Interviewer: What makes this target chemically awkward to bind?

Designer: It is a helix-turn-helix transcriptional regulator from Rhizobiaceae, a family of proteins that typically bind DNA. The site mixes small greasy side chains with several positively charged ones, plus a tryptophan and a histidine. A binder has to cover the greasy parts while giving the charged and polar groups suitable partners. The binder here is a nanobody, and both chains are numbered straight through from their first residue.

Interviewer: These are the sequences at the outset.
Target: MENEHALTLWRKSHKPKAVTQAALGKALGISRWYVNRLETGNRTPSFDLAMKIERVTGGEVKARDFAKSEEAEQ
Starting binder: QVQLQESGGGLVQAGGSLRLSCVASGRISSTDLMVWFRQAPGKERKFVAAIIIIHERYAESVKGRFTISRDNAKNTVHLQMNSLKPEDTAVYYCHSYSAARNADYWGKGTQVTVSS

In silico complex, binder last:
């Protein structure tokens, strides 16, 4: 399996079931489709949105996690 | 527009339990981040527990002893605190954050004192 985005991992860490993209989208004021694009790397969030995500995830998903994955590892 | 009021604090002996409540005067939802913080005298305010949607998160020092829960019908968040220790002595603050509305609210705090 290829590595999933940190945000996808955060959503799926819950039991008995994952936080859905739709629920996270509602929490952030964005569509579930936009959440998906963030997770697949097809969109980079604004600084404001990245900070909101970091905050709602308690720092487990940081702004740097939305950089291209090879670049973020450096 | 949201006002938060904490209750349930008090004096309890070590090993005892308290249940804190945070009642919101305005609309809150399961998609708002609800957080308990605590501040001991002379110390910085520290994270205790948070809930958003179904995701619960706890500070390591309280895992297994404290439980956060939400009653959306009553606009209320609870912190069940069991096996209390003197180190848990602090003012406990309720905090509400709506990322969608970019809005923050704080309660005034409730004192918890745990005697040995």

Designer: Everything that follows, structures and effects alike, is computed by a prediction model; nobody has measured binding. In the starting model, the binder's second and third binding loops, CDR2 and CDR3, do most of the work, and CDR1 adds a little.

Interviewer: Take isoleucine 52 to valine in CDR2 with alanine 100 to tyrosine in CDR3. Is that variant a stronger or a weaker candidate for binding the target?

Designer: Much weaker, by prediction, so the start remains the best design so far. Binder Ile52 packs against target Trp10 and Val56, while Ala100 pairs backbone to backbone with target Ala27. The variant has no reliable modelled pose, so its new contacts are unknown. Tyrosine's bulk may crowd the spot beside Ala27, but the two mutations aren't separated.

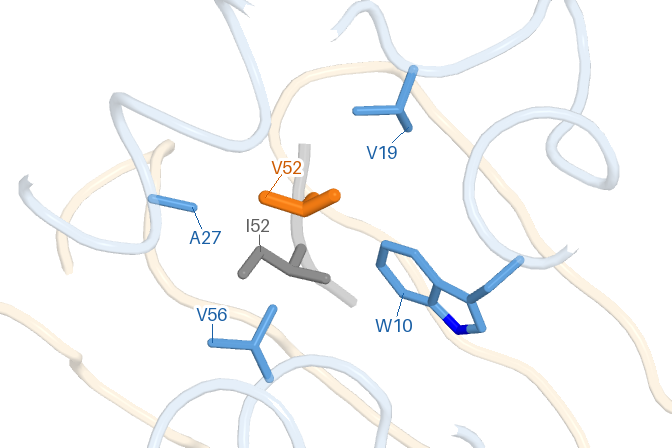
Binder isoleucine 52 to valine, old side chain gray and new one orange, near target Trp10, Val19, Ala27 and Val56 in blue. These views use one predicted model apiece and draw its polar contacts as dashes; the text counts only contacts that most of the models share.

Interviewer: Next, two CDR3 mutations: tyrosine 97 to serine and alanine 99 to methionine. Do they compromise recognition of the target?

Designer: Yes, severely, according to the prediction, and the start is kept. Binder Tyr97 lies on target Arg55 and Val56. Ala99 packs on Leu28 and Lys52, and its backbone hydrogen-bonds to Lys52. Again the model settles on no dependable pose. Serine is too small to replace tyrosine's broad aromatic surface, which may be part of the loss; methionine's share is unknown.

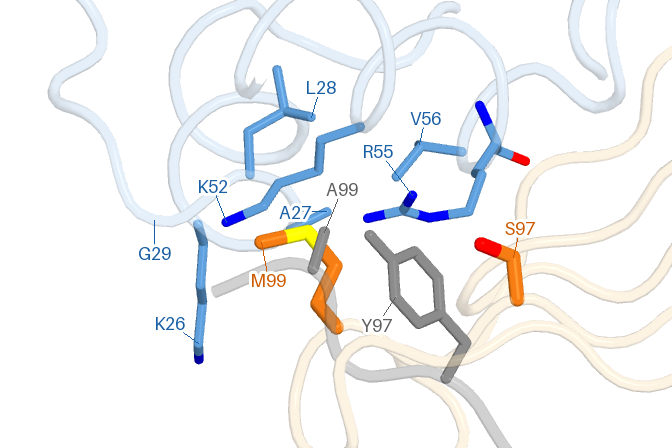
Binder tyrosine 97 to serine and alanine 99 to methionine, near target Leu28, Lys52, Arg55 and Val56.

Interviewer: Would you keep or drop the variant with threonine 31 to glutamate in CDR1 and isoleucine 53 to tyrosine in CDR2?

Designer: Drop it; predicted binding suffers badly. In the start, binder Thr31 packs on target Lys26 and Ala27, and Ile53 on Val19 and Ala23. The variant's own contacts can't be read with confidence. A glutamate near Lys26 looks favorable on charge alone, so charge doesn't explain the result. Tyrosine's size at 53 might.

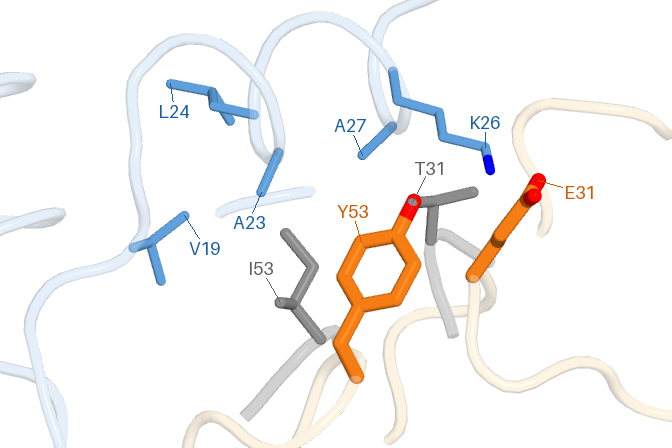
Binder threonine 31 to glutamate and isoleucine 53 to tyrosine, near target Val19, Ala23, Lys26 and Ala27.

Interviewer: Now arginine 57 to asparagine in CDR2, with asparagine 102 to threonine in CDR3. Is this bad news for the binding of the binder?

Designer: Yes, very bad news in the model, and the start still stands. Yet the original contacts are modest: binder Arg57 packs on target Gly58, and Asn102 only grazes Lys52. With no trustworthy pose for the variant, the contacts don't explain so large a drop.

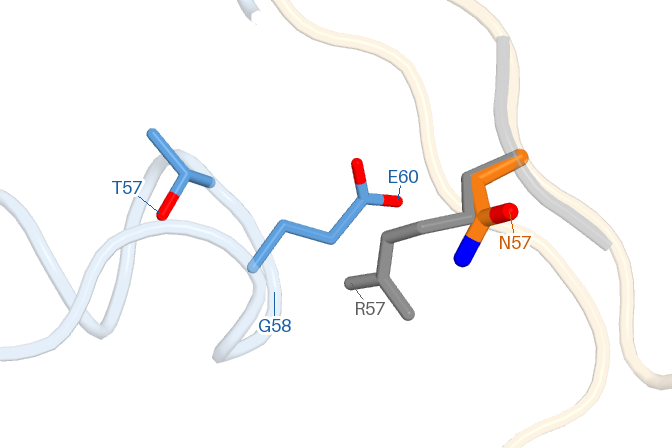
Binder arginine 57 to asparagine, laid onto the earlier design's pose, near target Thr57, Gly58 and Glu60.

Interviewer: Isoleucine 54 to threonine in CDR2 and alanine 99 to leucine in CDR3: stronger or weaker?

Designer: Weaker, the model suggests, so the start carries on. Binder Ile54 packs on target His14 and Lys17; Ala99 sits against Leu28 and Lys52. No clear pose emerges for the pair. Threonine is less greasy than isoleucine and leucine is bulkier than alanine, so either could contribute.

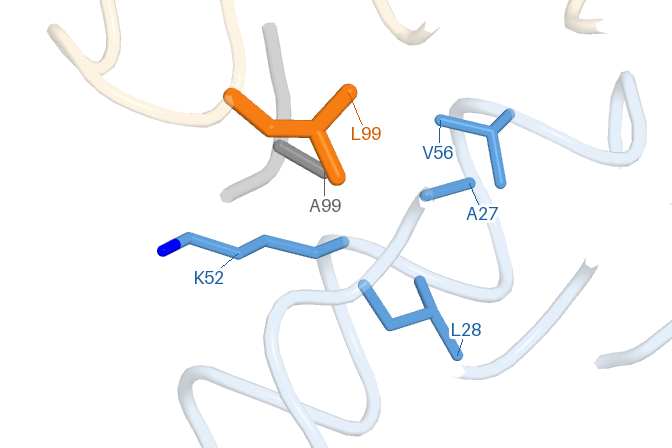
Binder alanine 99 to leucine, near target Ala27, Leu28, Lys52 and Val56.

Interviewer: Does a triple variant compromise recognition: threonine 31 to valine in CDR1, arginine 57 to lysine in CDR2 and alanine 100 to asparagine in CDR3?

Designer: Yes, recognition is predicted to be compromised, and the start is retained. Those binder residues originally meet target Lys26 and Ala27, Gly58, and the backbone of Ala27, respectively. Lysine keeps arginine's positive charge, so losing that charge can't be the cause. Without a reliable pose, the contacts don't say what is.

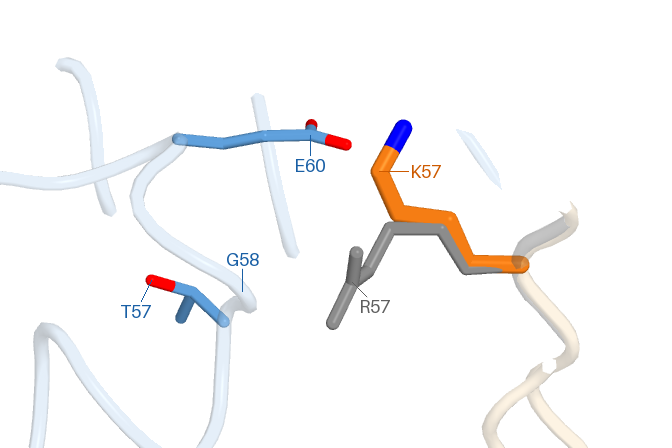
Binder arginine 57 to lysine, laid onto the earlier design's pose, near target Thr57, Gly58 and Glu60.

Interviewer: Would you keep or drop histidine 55 to tyrosine in CDR2 together with alanine 100 to leucine in CDR3?

Designer: Keep it; predicted binding improves, and this becomes the best design so far. Binder His55 packs on and hydrogen-bonds to target Trp10 and His14. Tyr55 gives up those hydrogen bonds but spreads over His14, Lys17, Ala18, Val19 and Ala23. Leu100 trades a backbone hydrogen bond with Ala27 for side-chain packing on it. The larger greasy surface probably helps, though the pair can't be split. Elsewhere, binder Leu33 now packs on Val56, while His95 loses its hydrogen bond to Arg55.

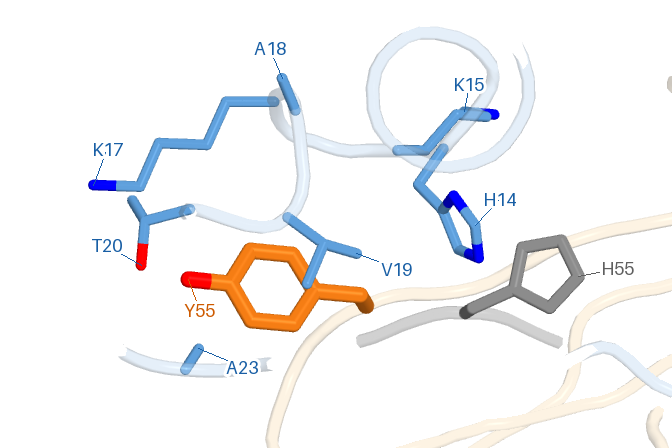
Binder histidine 55 to tyrosine, near target His14, Lys17, Ala18, Val19 and Ala23.

Interviewer: On that design, is leucine 33 to isoleucine in CDR1 with tyrosine 55 to alanine in CDR2 bad news?

Designer: Yes, by a wide margin in the prediction; the previous design stays. Binder Ile33 still packs on target Val56 and adds Ala27. Ala55 keeps only His14 out of Tyr55's five partners, and the whole pose shifts. Losing that large aromatic side chain is the likelier problem, though the mutations came together.

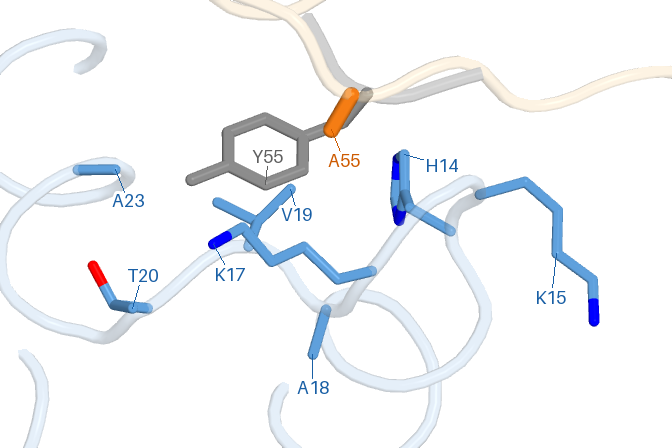
Binder tyrosine 55 to alanine, near target His14, Lys17, Ala18, Val19 and Ala23.

Interviewer: Leucine 33 to threonine in CDR1 and aspartate 104 to glutamate in CDR3: a stronger or a weaker candidate?

Designer: Stronger, by prediction, and both mutations carry forward. Binder Thr33 still packs on target Val56, and its side chain now hydrogen-bonds to that residue's backbone. Glu104 keeps the salt bridge with Arg55. The added polar contact at 33 may help, but the pair isn't separated.

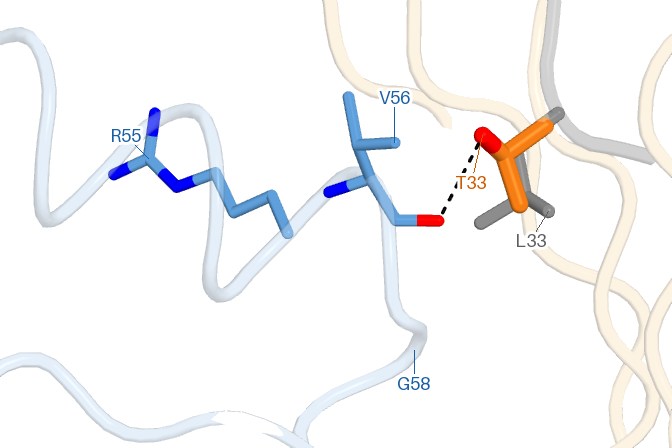
Binder leucine 33 to threonine, near target Arg55, Val56 and Gly58.

Interviewer: Arginine 57 to asparagine in CDR2 returns, this time alone. Does it compromise recognition?

Designer: No, recognition is predicted to improve, and Asn57 joins the best design so far. By now binder Arg57 packs on target Trp10, His14 and Glu60, forms a salt bridge with Glu60 and hydrogen-bonds to Ser13. Asn57 keeps a hydrogen bond to Ser13 and packing on His14. Counting contacts would suggest a loss, so they don't explain the gain. The same mutation did badly beside threonine 102 in the starting design, so its effect depends on its surroundings or its partner.

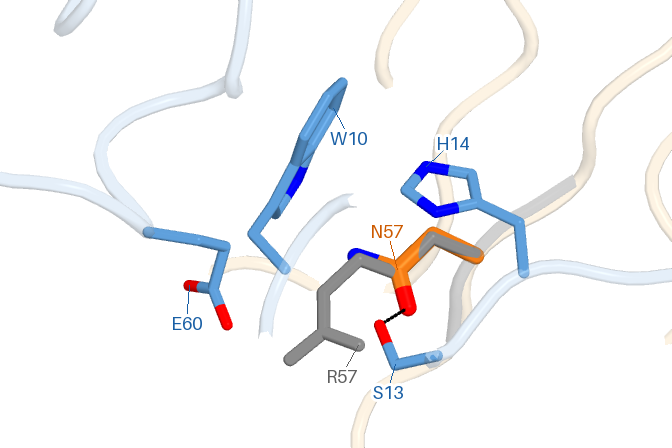
Binder arginine 57 to asparagine, near target Trp10, Ser13, His14 and Glu60.

Interviewer: Would you keep or drop tyrosine 97 to asparagine with leucine 100 to arginine, both in CDR3?

Designer: Drop it; predicted binding falls sharply. Binder Tyr97 packs on target Lys52, Arg55 and Val56. Asn97 hydrogen-bonds to the backbone of Arg55 and Val56 but packs only on Arg55. Arg100 swaps packing on Ala27 for a hydrogen bond to the backbone of Lys26. The new hydrogen bonds don't make up for the loss, perhaps because greasy surface is gone and a positive charge now sits near a target lysine.

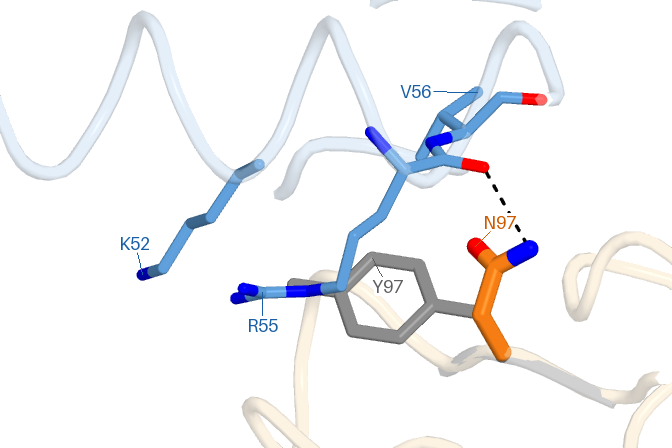
Binder tyrosine 97 to asparagine, near target Lys52, Arg55 and Val56.

Interviewer: Threonine 33 to asparagine in CDR1, with isoleucine 52 to leucine and asparagine 57 to arginine in CDR2: is that bad news?

Designer: Yes, the model ranks it far lower, so the best design so far is unchanged. Binder Asn33 keeps both the packing and the hydrogen bond to target Val56. Leu52 makes only slight contact, as Ile52 does. Arg57 regains its salt bridge with Glu60 but loses the hydrogen bond to Ser13. That loss may matter, but the contacts don't account for such a large fall.

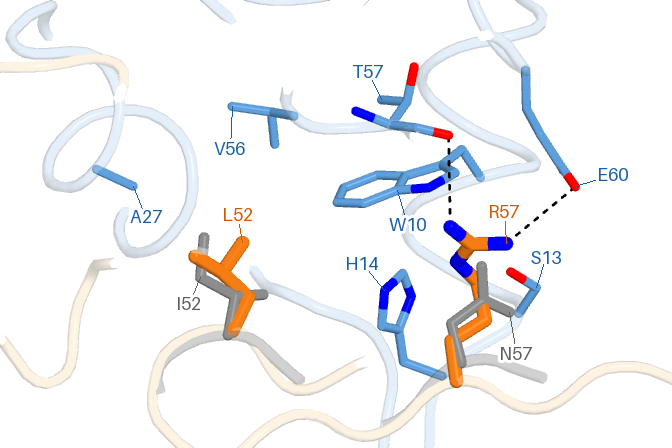
Binder isoleucine 52 to leucine and asparagine 57 to arginine, near target Trp10, Ser13, His14, Ala27 and Glu60.

Interviewer: Tyrosine 55 to phenylalanine in CDR2, on its own: stronger or weaker?

Designer: Much weaker, by prediction, and Tyr55 stays. Binder Phe55 packs on the same five target residues: His14, Lys17, Ala18, Val19 and Ala23. Only the hydroxyl is gone, so its polarity seems to matter here, even though the model shows no hydrogen bond from it.

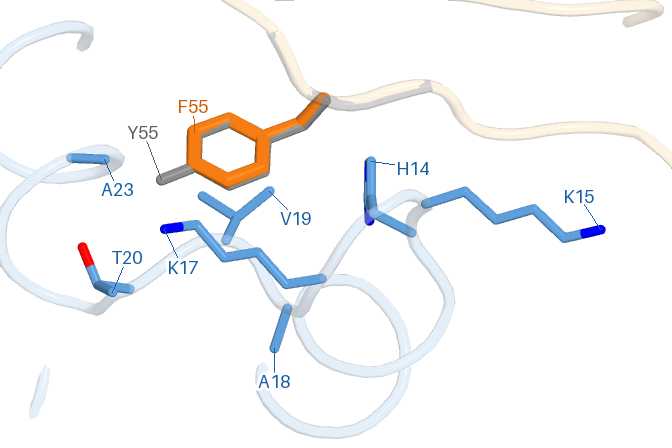
Binder tyrosine 55 to phenylalanine, near target His14, Lys17, Ala18, Val19 and Ala23.

Interviewer: Does serine 98 to asparagine in CDR3 compromise recognition?

Designer: No, predicted recognition is essentially unaffected, and the best design so far keeps Ser98. Neither side chain has a steady contact with the target, which fits the lack of effect.

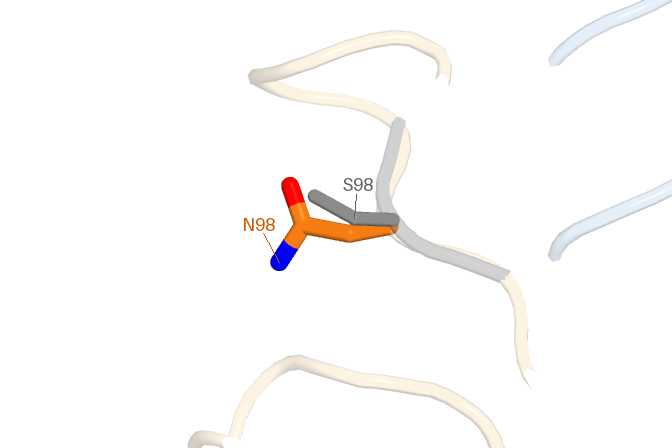
Binder serine 98 to asparagine, with no target residue close enough to be drawn.

Interviewer: Three CDR2 mutations now: isoleucine 52 to leucine, isoleucine 53 to methionine and tyrosine 58 to phenylalanine. Keep or drop?

Designer: Keep all three; predicted binding improves, and they enter the best design so far. Binder Leu52 now packs on target Ala27, Met53 on Ala23, Lys26 and Ala27, and Phe58 on Lys15, where the old side chains made only slight contact. Fuller greasy packing is a reasonable explanation, but no single mutation can claim it.

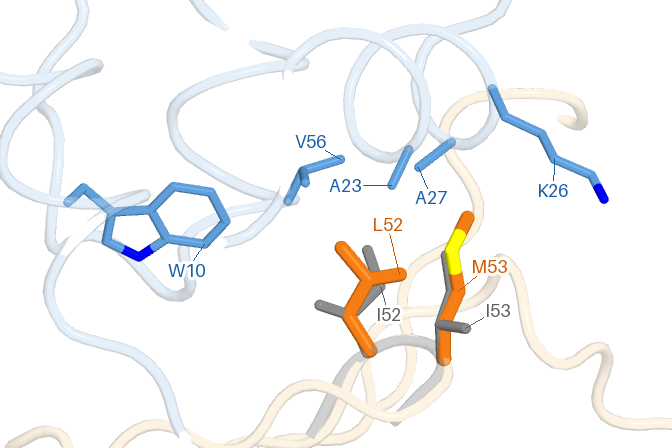
Binder isoleucine 52 to leucine and isoleucine 53 to methionine, near target Ala23, Lys26, Ala27 and Val56.

Interviewer: And isoleucine 54 to proline with asparagine 57 to threonine, both in CDR2: is that bad news for binding?

Designer: Yes, it's predicted to be worse, and the previous design stands. Binder Thr57 keeps the hydrogen bond to target Ser13 and the packing on His14. Pro54 loses a light touch on Lys17, and neighboring Met53 no longer packs on Ala23 or Lys26. Proline's rigidity may disturb the loop, though the pair isn't separated.

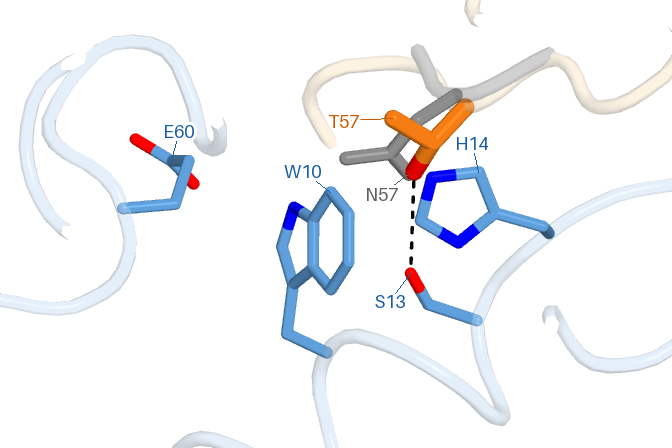
Binder asparagine 57 to threonine, near target Trp10, Ser13, His14 and Glu60.

Interviewer: So which design finishes on top?

Designer: The one with Leu52, Met53 and Phe58, which also carries Thr33, Tyr55, Asn57, Leu100 and Glu104. It is predicted to be far better than the start, with a confident modelled interface.
Final binder: QVQLQESGGGLVQAGGSLRLSCVASGRISSTDTMVWFRQAPGKERKFVAAILMIYENFAESVKGRFTISRDNAKNTVHLQMNSLKPEDTAVYYCHSYSALRNAEYWGKGTQVTVSS

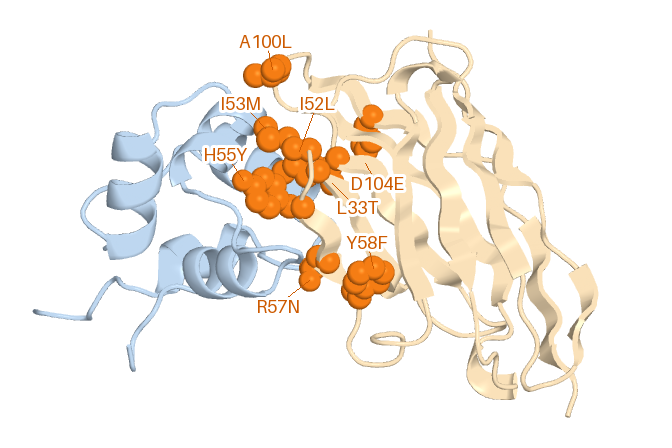
The whole final complex, target pale blue and binder pale orange, with the side chains that differ from the start as orange spheres.

Interviewer: What does this target want from a binder?

Designer: The predictions favor a tyrosine at binder position 55 above all. It covers target His14, Lys17, Ala18, Val19 and Ala23, and losing just its hydroxyl is costly. In CDR3, they favor aromatic Tyr97 against Lys52, Arg55 and Val56, small Ala99 beside Leu28 and Lys52, and an acid at 104 to pair with Arg55. Leucine at 100 suits Ala27; tyrosine, asparagine and arginine there all appear in losing variants, though never alone.

Around Ala23, Lys26 and Ala27, flexible greasy side chains at 52 and 53 look favorable, as does phenylalanine at 58 over Lys15, but those three were only credited together. Threonine at 33 can both pack on Val56 and hydrogen-bond to its backbone. Asparagine at 57 is favored in the later design, where it reaches Ser13, but not in every background.

What to avoid, on these predictions, is trimming the aromatics at 55 or 97, and probably enlarging Ala99 or putting positive charge at 100. Nor should a hydrogen bond or salt bridge be assumed to pay for itself: several losing variants gain one.